Mutational analysis of a nanobody designed against the ribonuclease VapC

The target was VapC from Bacteroidota, a member of a ribonuclease family best known from toxin–antitoxin systems. The sequence used may represent one domain of the protein.

Target sequence: MSDERVLVDTNVLIHQINGDAAIEKLLQGKKVHISFITEVELLSFPGYTVEERAAVKAWLKEFVISDVNAGIKTIAIDLRSRYHLKLADAFVAATAAHWHIPLITQDKHFRKLKGEVELREV

Starting nanobody (VHH) sequence: EVQLVESGGGLVQAGGSLRLSCAASGFTVSNRYITWYRQAPGKEREWVAAITFDGSLDYADSVKGRFTISRDNSKNTVYLQMNSLKPEDTAVYYCNVLGADSRGVPKGYWGQGTQVTVSS

This is the structural model for those sequences.
Amino acid sequence: MSDERVLVDTNVLIHQINGDAAIEKLLQGKKVHISFITEVELLSFPGYTVEERAAVKAWLKEFVISDVNAGIKTIAIDLRSRYHLKLADAFVAATAAHWHIPLITQDKHFRKLKGEVELREV
Amino acid sequence: EVQLVESGGGLVQAGGSLRLSCAASGFTVSNRYITWYRQAPGKEREWVAAITFDGSLDYADSVKGRFTISRDNSKNTVYLQMNSLKPEDTAVYYCNVLGADSRGVPKGYWGQGTQVTVSS
């Protein structure tokens, strides 16, 4: 088990499950975290059967899922206010900032947060 | 076309062993999240074991210590070694790979299943 912790957004996980070799190499040996936002996004697609949602839920148990807390809310309010972030993005960034772990993302919208969150763009 | 074909099921006495195979085509088993499930008559499909993206292994409590999942990339095949089998292990066993459909929605792709019957 690696000591390094990283937080990933929804799109990075989509690439992981499709077998993206660059993502696999990037995440290998790391403790992978996700925000509760990512959990909600991946489990809330319309049209899931019981079996499909269960399979996705089982996969998500492989990650450390960070629920919201008062500190995360405080940071999310600040980032959303100052950078005009969508609510979901504010919570994802706030989760990474709160725990002081890098955010791995393909979303260029996080670039404006360079001084707030350690970003690893993929 | 993504296909998974399970094999290796059969009738076995309690305490015996079986090895199930899941042969994949249309994708490579390396770097994928691959899972065994099972379904007994009249019951919901039950998660059994998984091999994760980085090769870590995870098991349901009911099979831990008795079942082993493994992957052979050269044969594009995933295995489930089942030891110390019990009558309650009787089920159709399914292999599943998780991926995303064309809209980016996570989906499971399933095989047809292979029957395992454990007699007392």

The site was largely helical. It comprised the target's nonpolar and aromatic residues I14, I17, L42, F45, Y48, A55, V56 and W59, together with Q16, N18, G19 and the acidic E24, E51, E52 and E62. Numbering is sequential along each chain and follows no antibody scheme. All structures and binding effects described here were computed, and none was measured. Each variant was built on and compared with the template, meaning the best design up to that point.

1. N31G, in CDR1, was predicted to leave binding essentially unchanged. The asparagine had rested against target E24, whereas glycine only grazed Q16 and E24, and binder L98 lost its contact with target I17. These contacts appeared dispensable, and the starting design remained the template.

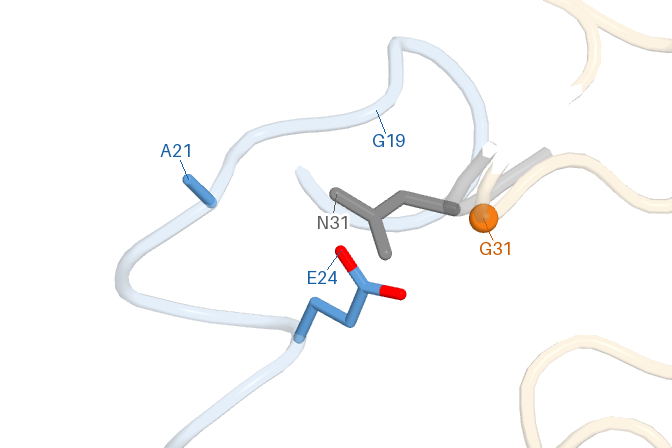
N31G beside target G19, A21 and E24, with the old side chain in gray, the new in orange and target residues in blue. Here and below, any dashes link polar atoms that lie close in one sampled model; the description keeps to bonds found in a majority of the models.

2. R32S/G104N was disfavored by the calculation. In CDR1, R32 had hydrogen-bonded to the backbone of target I17 and lain against N18, but serine kept no stable contact, and neighboring N31 lost target E24. In CDR3, N104 made firmer contact with target I14 than glycine had. Loss of the arginine was a plausible cause, although the two mutations were not separated here.

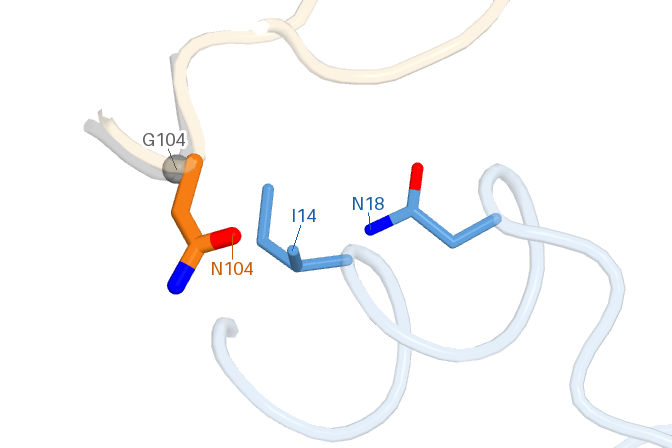
G104N with target I14 and N18.

3. R32L alone was predicted to impair binding. Leucine, whose side chain cannot form hydrogen bonds, lost the bond to the backbone of target I17 and only brushed I17, N18 and G19. This suggested that this stretch of the target was better served by a polar partner.

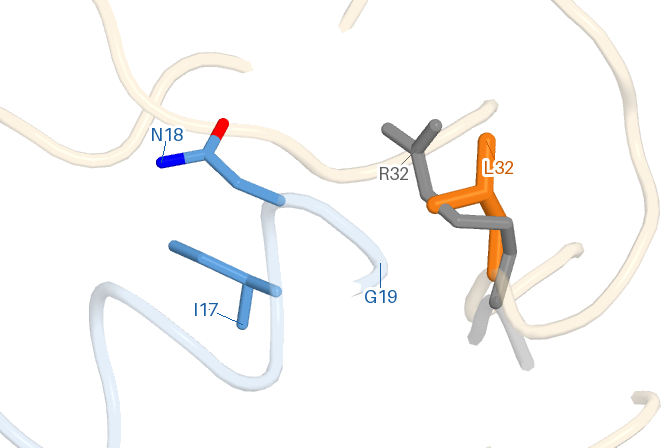
R32L with target I17, N18 and G19.

4. P106L, in CDR3, was predicted to improve binding. Proline had contacted target I14, I17, L42 and F45, with a backbone hydrogen bond to Y48. Leucine instead settled against L42, Y48, V56 and W59, a nonpolar group suited to its branched side chain. Binder Y33, F53 and L98 also gained contacts with target I17, L27 and V56, respectively, so the benefit may have involved a wider adjustment of the interface. This variant became the template.

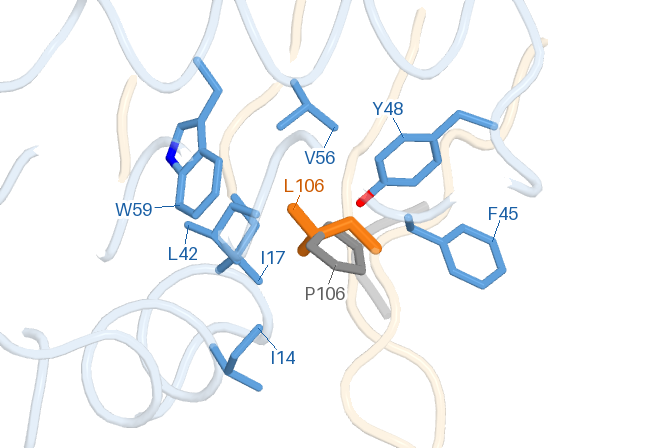
P106L among target I14, I17, L42, F45, Y48, V56 and W59.

5. F53G/V105I/G108A was favored by the calculation. Removing the ring at CDR2 position 53 gave up packing against target Q16, E24 and L27, while adjacent D54 gained a backbone hydrogen bond to E24. In CDR3, the larger I105 reached target Y48 as well as F45, and A108 met E52. Binder W47 gained target A58, and L106 exchanged L42 for I17. No single mutation could be credited, and all three were carried forward.

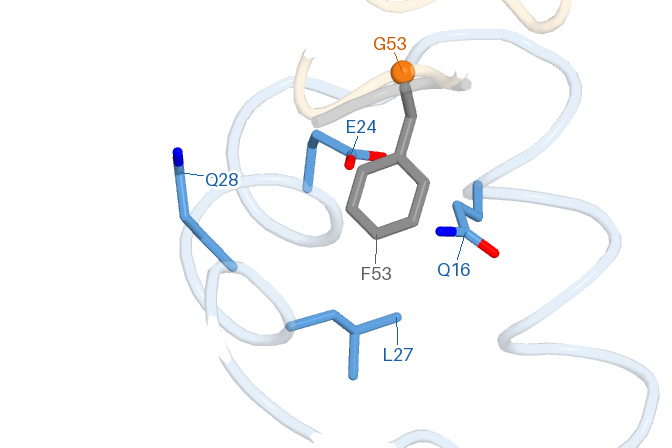
F53G with target Q16, E24, L27 and Q28.

6. Y33S, in CDR1, was predicted to impair binding severely. Tyrosine had lain against target I17, W59 and E62, whereas serine made only glancing contacts. Binder W47 and I105 also parted from target A58 and Y48, respectively. The large aromatic side chain probably both covered nonpolar surface and steadied the surrounding interface.

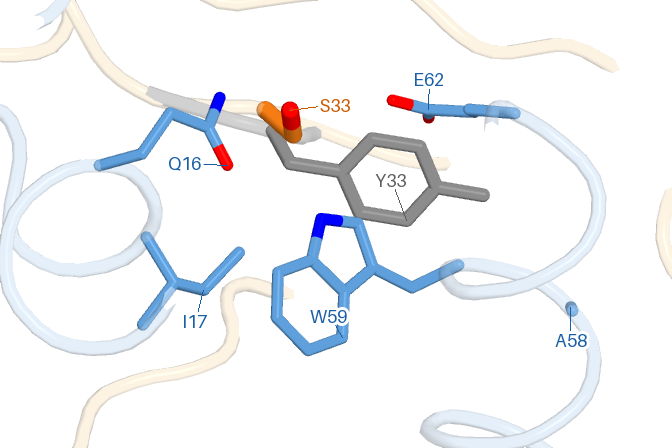
Y33S with target Q16, I17, A58, W59 and E62.

7. N31Q/T52N/L106Q was disfavored relative to the template. Q31 contacted target E24 in place of G19, and N52 in CDR2 added a hydrogen bond to E62. Q106 retained target Y48 and V56 but lost I17 and W59, while binder I105 lost Y48. Placing a polar amide among nonpolar residues may have outweighed the new bond.

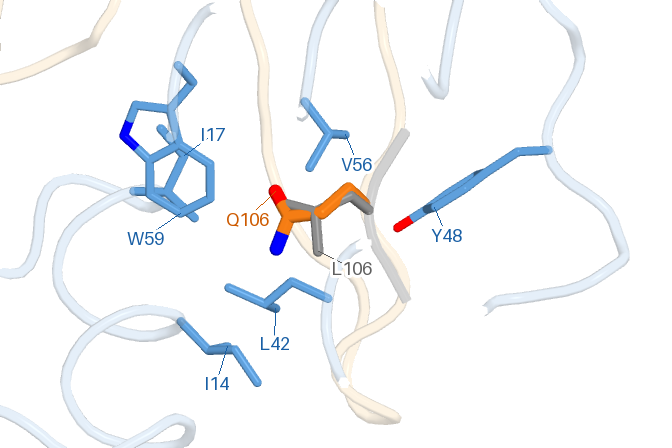
L106Q among target I14, I17, L42, Y48, V56 and W59.

8. N31F made no appreciable difference to predicted binding. The ring extended this position's contact from target G19 to A21 and E24, while framework W47 lost target A58. Extra coverage of this partly charged surface evidently brought no net benefit, and N31 was retained.

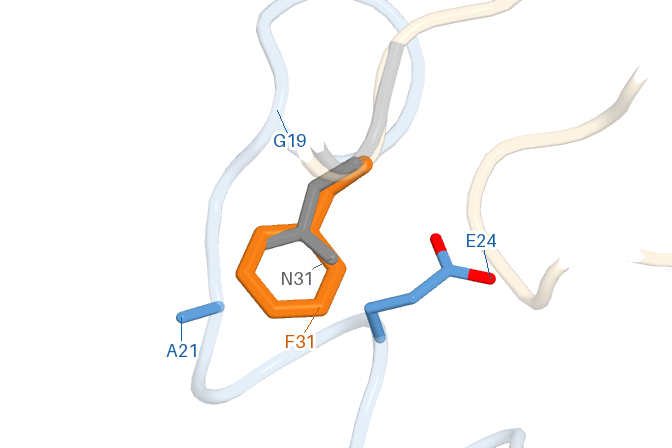
N31F with target G19, A21 and E24.

9. D58W/L106Y/A108G was strongly disfavored by the calculation. In the template, CDR2 residue D58 lay near the like-charged target E62, L106 sat among I17, Y48, V56 and W59, and A108 touched E52. The variant could not be placed reliably on the target, so no new contacts were available to explain the result.

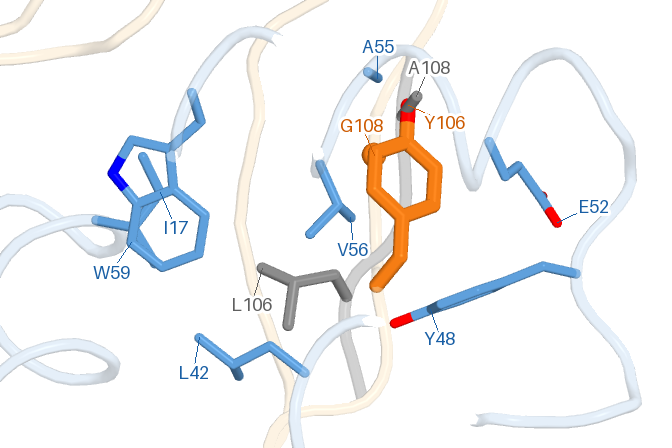
L106Y/A108G with target I17, L42, Y48, E52, A55, V56 and W59.

10. L106P, a return to the starting residue, left predicted binding about level. Proline contacted target I14, L42, Y48 and V56, giving up I17, W59 and the hydrogen bond to Y48. Binder L98 and I105 also lost contacts, but Y37 reached target A55 and A108 gained a backbone hydrogen bond to E52. Leucine's earlier advantage thus seemed to depend on the surrounding sequence. The template kept L106.

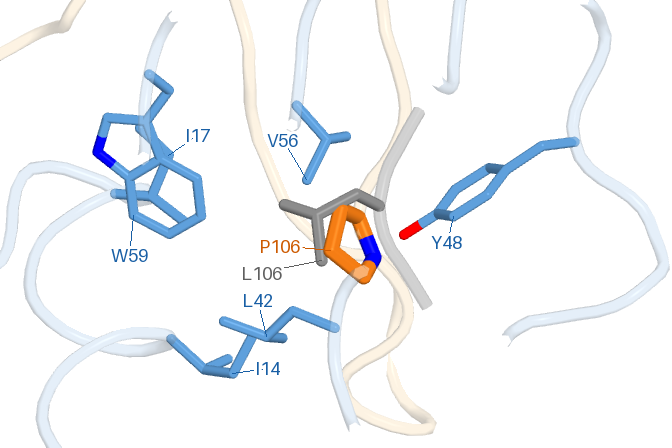
L106P among target I14, I17, L42, Y48, V56 and W59.

11. R32N/G53N/G104W was predicted to impair binding. N32 preserved the hydrogen bond to the backbone of target I17 but lost N18, and binder I105 lost Y48. Meanwhile, N53 bonded to the backbone of target Q16, and W104 spread over T10, N11, I14 and E41, with a hydrogen bond to N11. Given these gains, the contacts did not readily explain the decline.

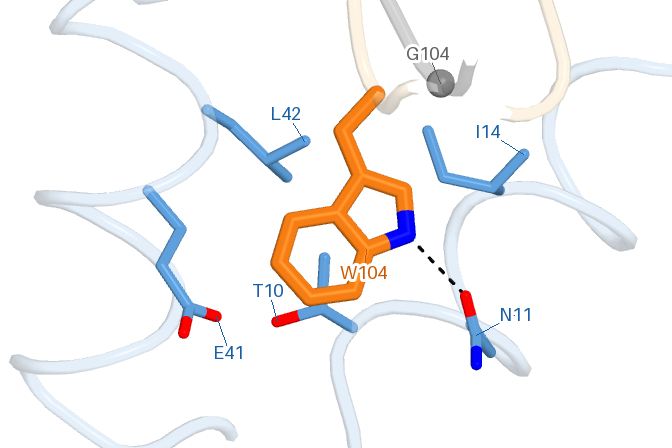
G104W with target T10, N11, I14, E41 and L42.

12. G99Q/K107R, both in CDR3, was predicted to improve binding. Lysine had scarcely reached target E52, whereas arginine formed a salt bridge with it, and A108 added a backbone hydrogen bond to the same residue. Position 99 remained marginal to the interface. Binder L106 shifted its packing from target Y48 to L42, and W47 lost A58. Closer engagement of E52 was the likeliest explanation, though neither mutation was tested alone. Both entered the template.

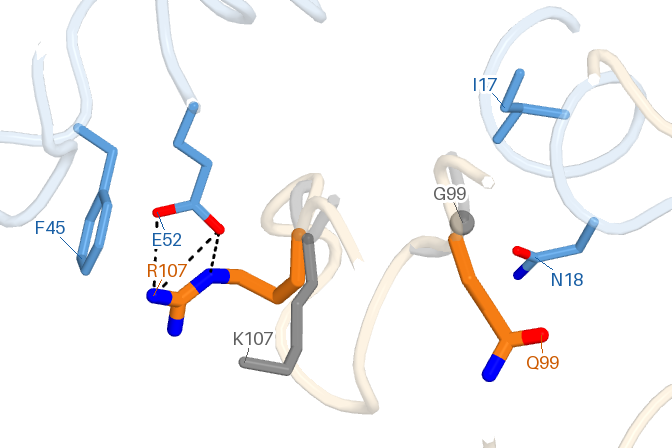
G99Q/K107R with target I17, N18, F45 and E52.

13. G104A/L106K was disfavored by the calculation. Both new side chains contacted target F45, but lysine abandoned the leucine's contacts with I17, L42, V56 and W59. Binder I105 moved from target F45 to I17, and the bonds from R107 and A108 to E52 disappeared. The cost of burying a charge may have rearranged CDR3.

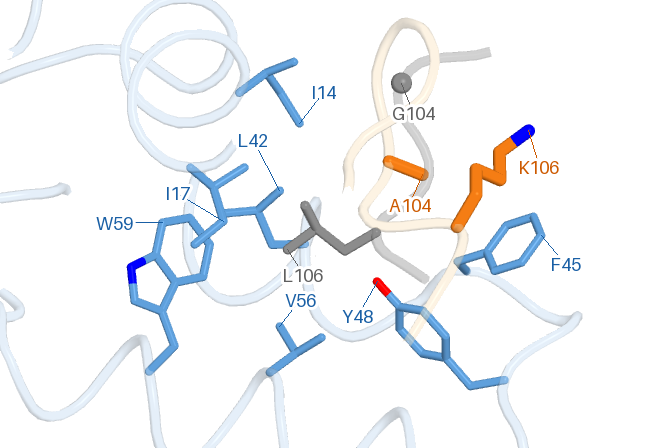
G104A/L106K among target I14, I17, L42, F45, Y48, V56 and W59.

14. For Y33V/L106Y, the calculation predicted a large loss of binding. Both original residues had contacted target I17 and W59, and no dependable arrangement of the complex emerged without them. Y106 had also appeared in variant 9 and may have been too bulky, but losing Y33 could itself have been sufficient, as variant 6 suggested.

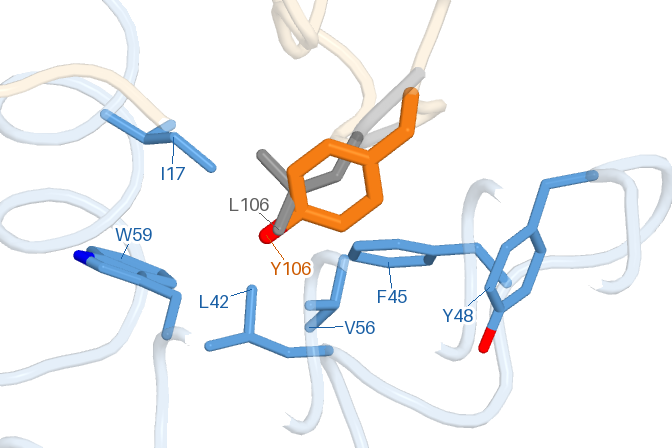
L106Y among target I17, L42, F45, Y48, V56 and W59.

15. N31Y/R32H was computed to bind about as well as the template. Y31 covered target G19, A21 and E24, as phenylalanine had. Histidine replaced the arginine's hydrogen bond to the backbone of target I17 with one to that of N18, and lay against N18 and G19. It may therefore have filled a similar role. Neither mutation was adopted.

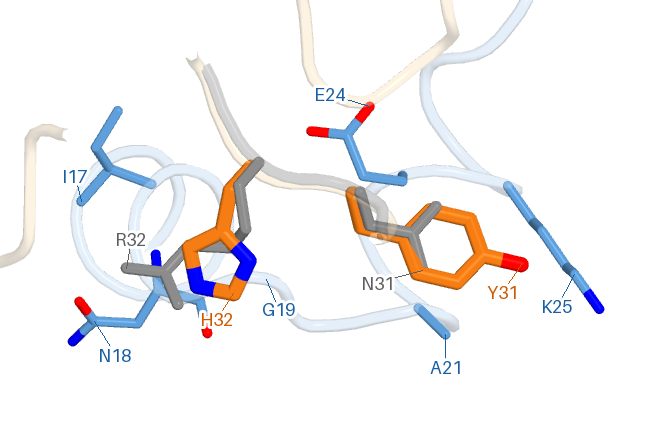
N31Y/R32H with target I17, N18, G19, A21, E24 and K25.

16. N31D/D54G/Q99L was neither favored nor disfavored by the calculation. G54 kept the backbone hydrogen bond to target E24, shedding both the aspartate's packing and its like charge, effects that may have offset each other. D31 loosened its contact with target G19, which binder R32 picked up, and L99 only skimmed I17 and N18. The template was unchanged.

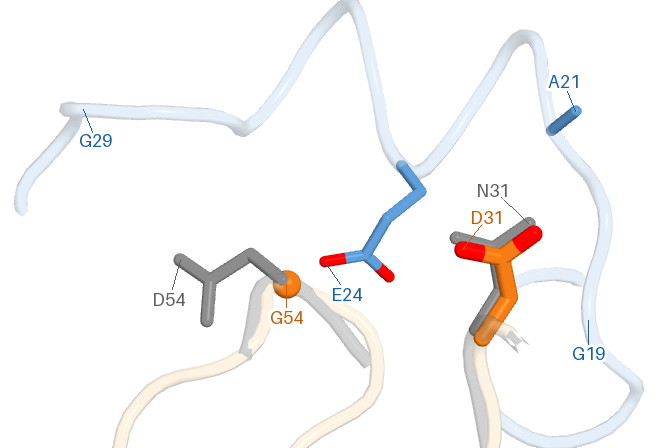
N31D/D54G with target G19, A21, E24 and G29.

The best design was variant 12, which carried F53G/G99Q/V105I/P106L/K107R/G108A. It was predicted to bind far better than the starting nanobody, and its interface was modelled with confidence.

Final sequence: EVQLVESGGGLVQAGGSLRLSCAASGFTVSNRYITWYRQAPGKEREWVAAITGDGSLDYADSVKGRFTISRDNSKNTVYLQMNSLKPEDTAVYYCNVLQADSRGILRAYWGQGTQVTVSS

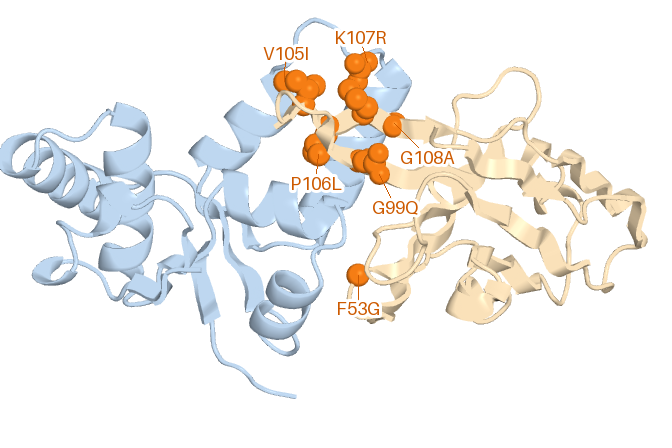
The final complex, with the target in pale blue, the binder in pale orange and side chains that differ from the start as orange spheres.

Overall, the predictions favored a nonpolar center with polar contacts around it. Binder Y33, L98 and L106 converged on target I17 and W59, while I105 covered F45 and Y48. The clearest requirement was the large aromatic side chain at binder position 33. Position 106 suited a medium-sized nonpolar residue, either leucine or, in the later background, proline. Position 32 fared best with a polar side chain that both bonded to the target backbone and lay against N18, as arginine and histidine did. The favored combinations also placed R107 and A108 against target E52 and glycine at binder position 53, although their individual contributions were unresolved.

The predictions argued against shrinking Y33 or removing the hydrogen-bonding group at position 32. Every variant with glutamine, lysine or tyrosine at 106, or with a replacement for G104, was also disfavored, though always alongside other mutations. Binder position 31 tolerated side chains of very different sizes, so added contact there was no guide to better predicted binding.